Biochemist: The target is Csm2, a CRISPR system Cms protein from Rhodospirillales, or possibly one domain of it, and the binder is a 92-residue minibinder.

Target: MTKTHGYGGPRGNGPPAQRHGGGGPGAGAGQGAQSDRKREIEQALRPPQQPPAYFAPNSRAVRPELLDAEAEKTARDLAQIPANQLRRFYAEAMALKRRIDLAPDTISDDDVRAQMALLKAKAAYTCRRQEKYPIELVRFFARHAAAVRGKDDFRRGFQPHFEAVMAYHRVYEVEKGGGEG

Starting binder: DDDDIDDLIDELFELMDELQERVDKKLEDDDDDDEIDEIFDIADRMISYLLRLRNFIENNDDDDNDLGRILYNALAPSLQFQLNFALDDDDR

What is the site like?

Structural biologist: It is mostly helical, with target L118, A121 and Y125 offering a nonpolar surface amid charged residues such as R99, D111, R128 and R129. The binder meets it with helices 1 and 3. All structures and binding effects here are computed; none of these binders has been made or tested.

Biochemist: Binder G68, in helix 3, has no steady contact, while Q82 hydrogen-bonds to target R99. Could G68N with Q82H give a tighter hold?

Structural biologist: Yes, a tighter predicted hold, so this becomes the running best. The binder shifts, N68 hydrogen-bonds to target R128, and H82 keeps the bond to R99. The added bond may help, as may replacing a flexible glycine, but the edits' effects can't be separated.

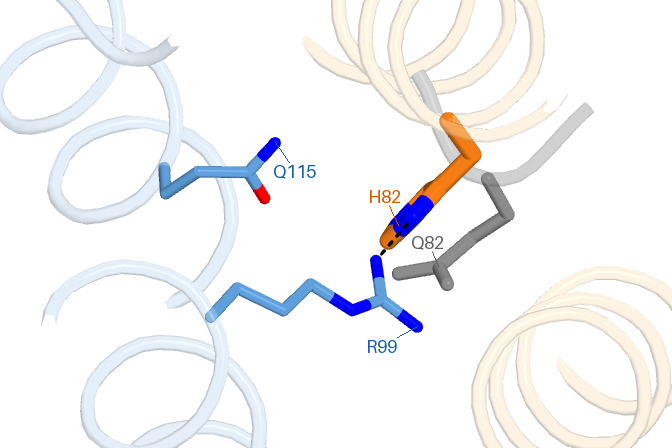
Q82H near target R99 and Q115, with the old side chain gray, the new one orange and target residues blue. Each close-up shows one of several predicted models, with close polar atoms joined by dashes; the discussion ignores those that don't recur across predictions.

Biochemist: Binder L27, in helix 1, grazes target R99 and L102, and A74 rests on target L118. Do L27F and A74V make a weaker binder?

Structural biologist: Yes, far weaker in the prediction, with no reliable placement on the target. Both add bulk, and a branched valine may fit poorly against L118, but either could be responsible.

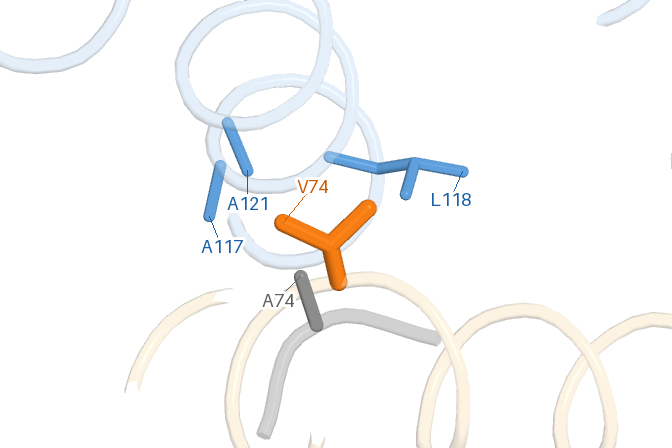
A74V laid onto the earlier design's pose, with target A117, L118 and A121.

Biochemist: In helix 3, binder D63 has no steady contact and S78 hydrogen-bonds to target Q115. Relative to the running best, is the D63P, S78R mutant tighter or looser?

Structural biologist: Tighter, as modelled, and both edits carry forward. The binder shifts, and P63 just brushes target K38. R78 keeps the Q115 bond, lies along target A114, Q115 and L118, and hydrogen-bonds to the D111 backbone. Arginine's long stem and polar tip plausibly suit this mixed surface.

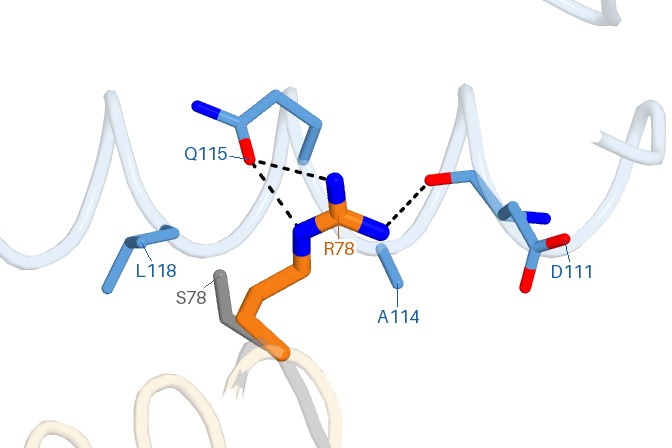
S78R with target D111, A114, Q115 and L118.

Biochemist: Binder D24 now only skims target A95 and R99, and D88 has no steady partner. Could D24S with D88K tighten the hold?

Structural biologist: No, the predicted hold stays similar, and the running best stands. Neither new residue makes steady contact, so these positions probably contribute little here.

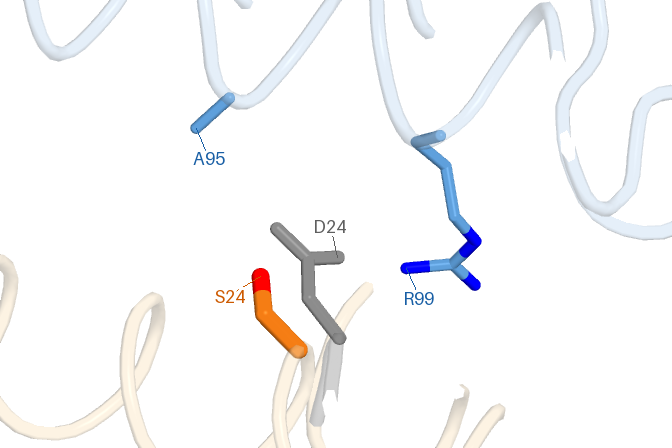
D24S with target A95 and R99.

Biochemist: Binder F13 sits against target L118, K122 and Y125, Q20 against A95, and A74 against L118, while I70 grazes L45 and A121. Do F13D, Q20W, I70W and A74M weaken binding?

Structural biologist: Yes, predicted binding is far weaker, without a credible docked arrangement. Aspartate puts charge where a ring covered nonpolar surface, and the larger residues may crowd the interface. No single cause stands out.

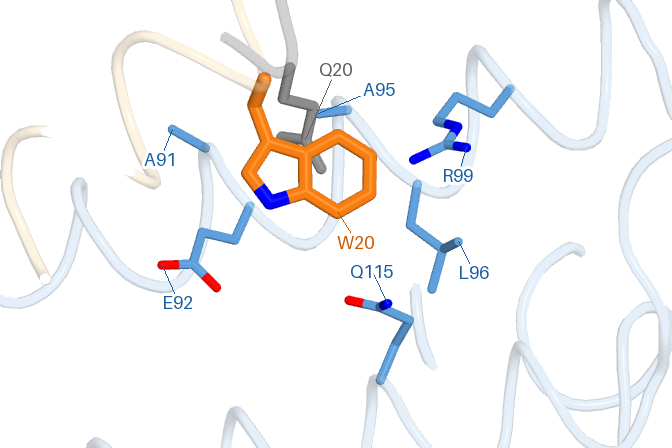
Q20W with target E92, A95, R99 and their neighbors.

Biochemist: Binder M16 lightly touches target L118, which A74 also contacts. Is the M16N, A74M mutant tighter or looser?

Structural biologist: Looser, by prediction. N16 still grazes L118 and M74 reaches target A117 too, but binder F13 loses L118, and R78 loses A114 and the D111 backbone. Methionine may disturb its neighbors, though the polar asparagine could also cost something.

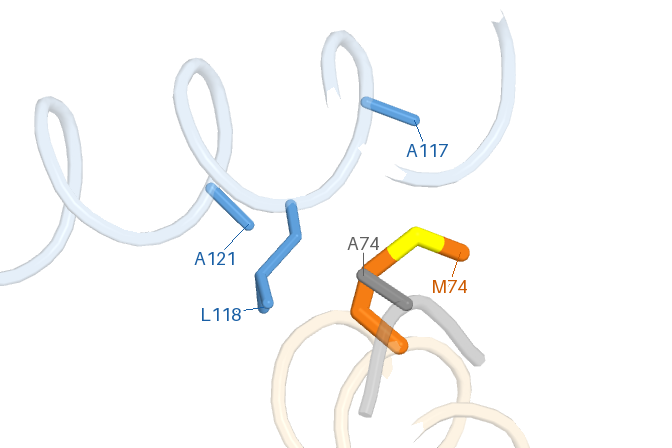
A74M with target A117, L118 and A121.

Biochemist: Binder Q20 leans on target A95, and L71 on A121 and Y125. Could Q20H with L71Q give a tighter hold?

Structural biologist: No, a far looser one is expected, and no dependable complex emerges. Burying a polar amide in leucine's nonpolar spot is a likely cost, although histidine may contribute.

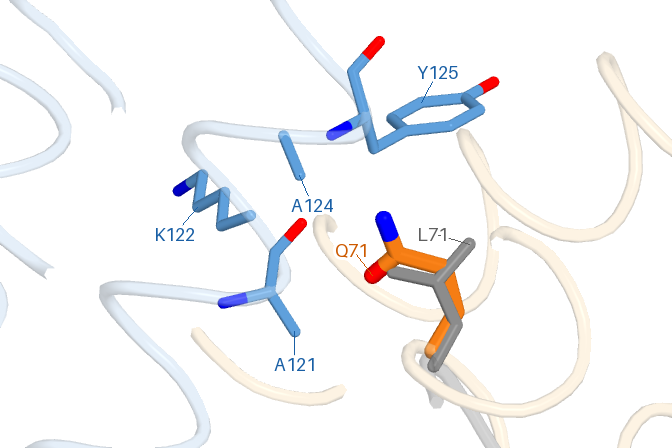
L71Q laid onto the earlier design's pose, with target A121, K122, A124 and Y125.

Biochemist: Binder M16 grazes target L118, L67 contacts A124 and R128, N68 bonds to R128, and R78 spans D111 to L118. Do M16V, L67E, N68Q and R78Y make a weaker binder?

Structural biologist: Yes, much weaker, as computed. V16 loses contact, E67 keeps leucine's partners and adds target I41, and Q68 only brushes R128. Y78 touches Q115 and L118 without arginine's hydrogen bonds. Losing the bonds from 68 and 78 probably matters.

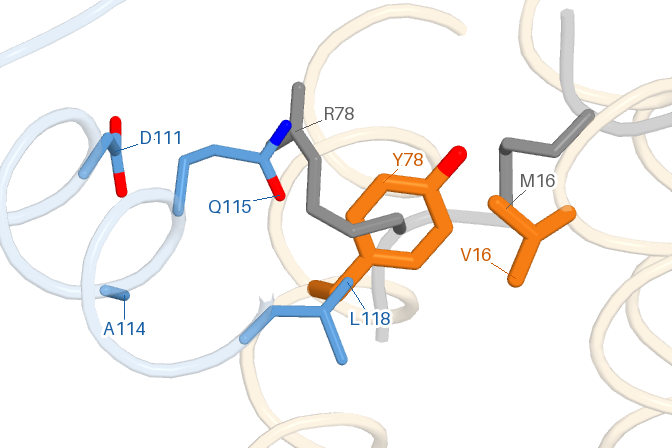
R78Y and M16V with target D111, A114, Q115 and L118.

Biochemist: Binder L27 now lies against target A103, and L71 against A121 and Y125. Is the L27F, L71V mutant tighter or looser?

Structural biologist: Looser, the prediction says. F27 keeps A103, but V71 hardly reaches either partner, so valine seems too short. Since F27 can sit in a complex here, suspicion for the earlier L27F, A74V result leans toward A74V, though the backgrounds differ.

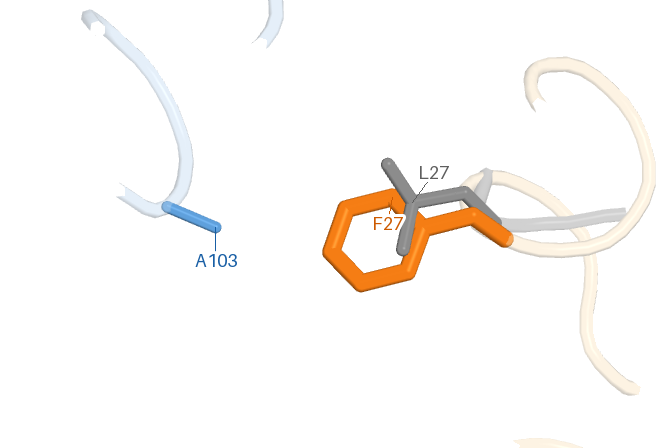
L27F with target A103, the old binder laid onto the new pose.

Biochemist: In helix 1, binder F13 covers target L118, K122 and Y125, and E14 forms a salt bridge with R88. Could F13Y with E14V tighten the hold?

Structural biologist: No, the modelled hold is far looser, with no trustworthy binding arrangement. Tyrosine's hydroxyl may be hard to bury, and valine cannot pair with R88; either might explain it.

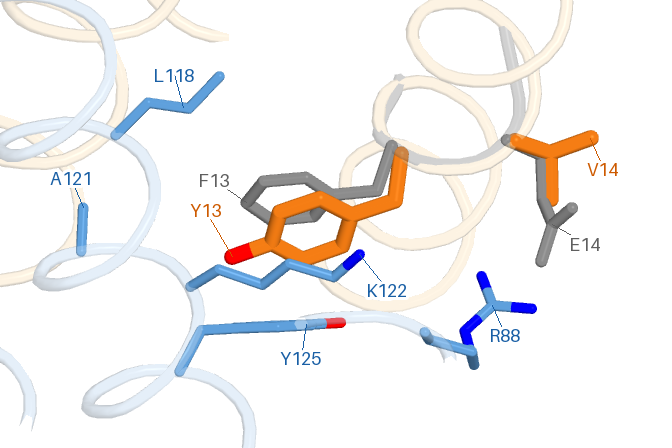
F13Y and E14V laid onto the earlier design's pose, with target R88, L118, K122 and Y125.

Biochemist: Binder L71 contacts target A121 and Y125, and F81 contacts R99, I107 and D111. Do L71V and F81S weaken binding?

Structural biologist: Yes, predicted binding is weaker. V71 only grazes A121, and S81 hydrogen-bonds to D111 but gives up the ring's packing. Both mutants with L71V lose ground, which suggests leucine's reach matters, though neither isolates it.

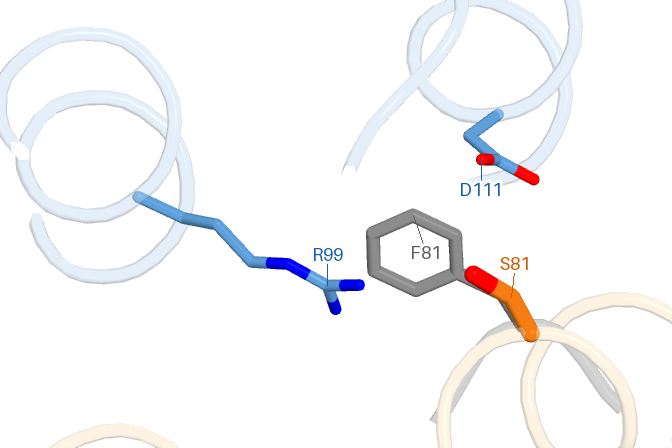
F81S with target R99 and D111, the old binder laid onto the new pose.

Biochemist: Binder Q20 rests on target A95, and V23 skims R99. Is the Q20E, V23I mutant tighter or looser?

Structural biologist: Far looser, as modelled. I23 settles against R99, but the binder shifts and E20 lies against target E92. Binder D17 is already near E92, so added repulsion is a likely cause.

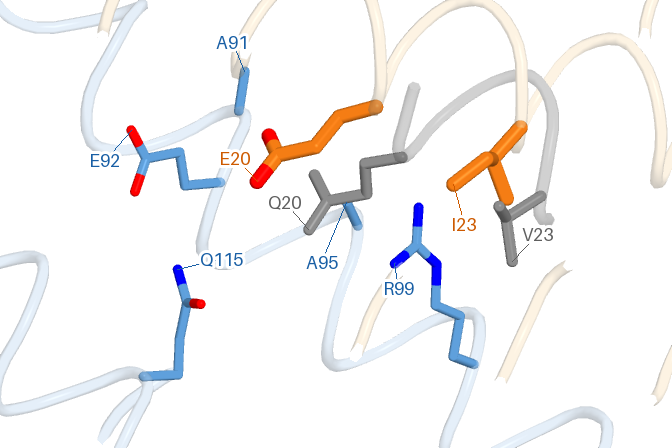
Q20E and V23I with target E92, A95, R99 and their neighbors.

Biochemist: Binder D10 hydrogen-bonds to target Y125 and pairs with R129, F13 covers L118, K122 and Y125, D17 is near E92, and R78 spans D111 to L118. Could D10E, F13V, D17S and R78W give a tighter hold?

Structural biologist: No, a far looser one is predicted, and the binder finds no convincing position. Serine removes a like charge, but losing the ring at 13 and arginine's bonding tip at 78 may outweigh any relief.

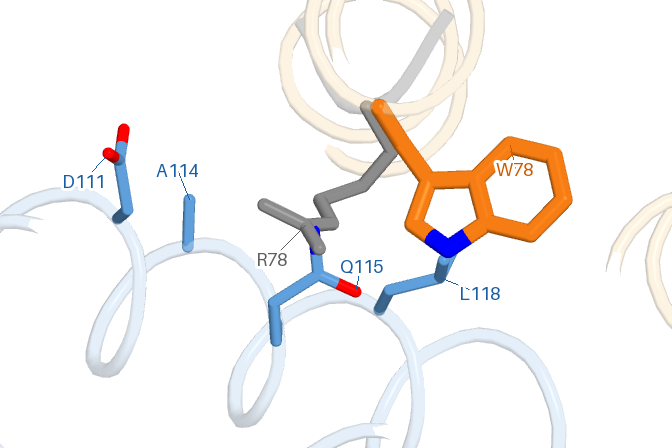
R78W with target D111, A114, Q115 and L118.

Biochemist: In helix 3, binder P63 grazes target K38, F85 grazes R99, and D89 and D91 have no steady contacts. Do P63D, F85Q, D89L and D91A make a weaker binder?

Structural biologist: Not weaker; stronger, in fact, by prediction, and this becomes the running best. Q85 hydrogen-bonds to target R99 and the T106 backbone, and binder D24 regains its salt bridge to R99. D63 brushes K38, while L89 and A91 make no steady contact. An amide plausibly suits this polar edge, though the other edits may contribute. The proline gained alongside R78 appears dispensable.

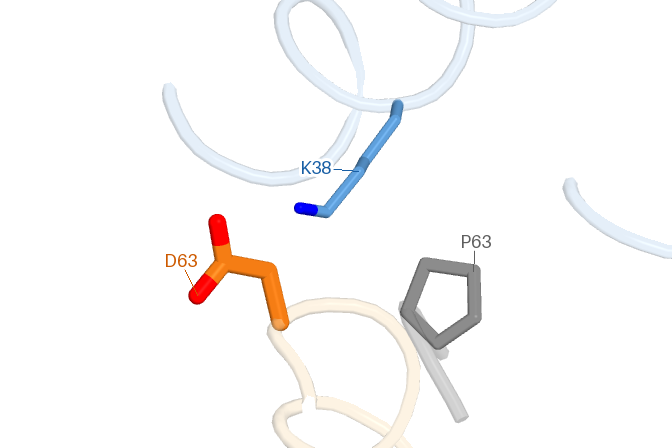
P63D with target K38.

Biochemist: Binder D10 engages target Y125 and R129, E28 skims R98 and L102, D63 skims K38, and N68 bonds to R128. Is the D10P, E28D, D63E, N68V mutant tighter or looser?

Structural biologist: Far looser, as computed. D28 gains a salt bridge to R98 and E63 still grazes K38, but P10 hardly touches Y125, V68 lets go, and binder D6 loses its salt bridge to R128. Proline may distort helix 1, besides removing a polar anchor.

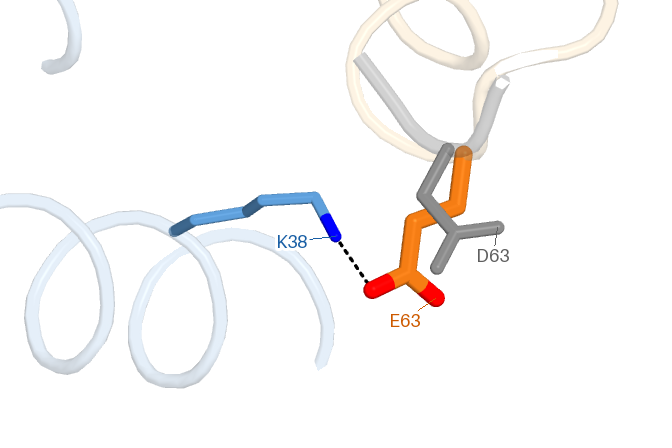
D63E with target K38, the old binder laid onto the new pose.

Biochemist: Binder I9 contacts target Y125, F13 covers L118, K122 and Y125, L75 meets L118, and F81 meets R99, I107 and D111. Could I9V, F13L, L75I and F81R tighten the hold?

Structural biologist: No, the expected hold is far looser. V9 keeps Y125, and R81 pairs with D111 and bonds to the T106 backbone. But L13 loses L118, I75 only grazes it, and binder R78 loses its D111 bond. The new polar contacts apparently cannot offset these losses.

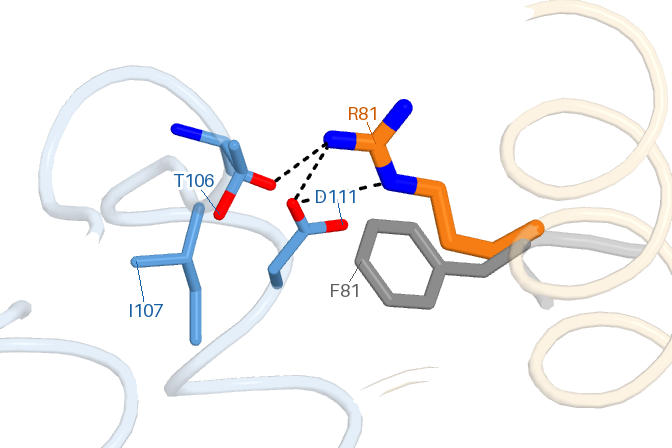
F81R with target T106, I107 and D111, the old binder laid onto the new pose.

Biochemist: Binder I70 lightly touches target L45 and A121, and D88 has no steady partner. Do I70V and D88K weaken binding?

Structural biologist: Yes, predicted binding is weaker. The binder shifts, V70 grazes only A121, and K88 brushes target D105 and T106. D88K was in an earlier neutral pair, which hints at I70V, but such faint contacts don't explain the loss.

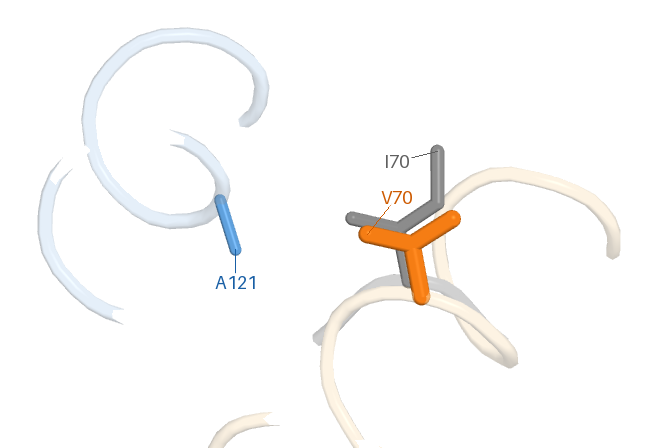
I70V with target A121, the old binder laid onto the new pose.

Biochemist: Which design is best overall?

Structural biologist: The one carrying G68N, S78R, Q82H, F85Q, D89L and D91A, with D63 restored. Its interface is modelled with confidence, and its predicted binding is far better than the starting design's.

Final binder: DDDDIDDLIDELFELMDELQERVDKKLEDDDDDDEIDEIFDIADRMISYLLRLRNFIENNDDDDNDLNRILYNALAPRLQFHLNQALDLDAR

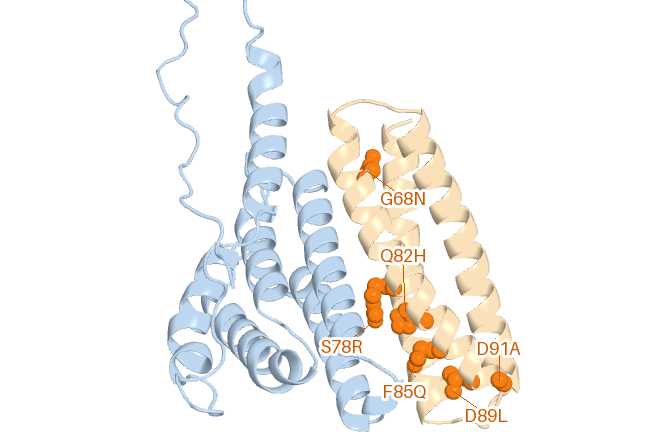
The final complex, target pale blue and binder pale orange, with side chains that differ from the start as orange spheres.

Biochemist: What does this target want from a binder?

Structural biologist: The predictions favor a nonpolar center with polar anchors around it, though edits came in groups, so each preference is an inference. Binder F13, L71 and L75 cover target L118, A121 and Y125, helped by I9 and a small alanine at 74. F81 supplies a ring against target I107.

Around that center, they favor acidic binder residues at 6, 10 and 14, facing target R128, R129 and R88. N68 adds a hydrogen bond to target R128, the long R78 reaches the D111 backbone and Q115, and Q85 links R99 with the T106 backbone.

They disfavor replacing F13 or F81, shortening L71 or making it polar, and enlarging A74. They also argue against proline at 10, aromatic rings at 78, and an acid at 20 beside target E92.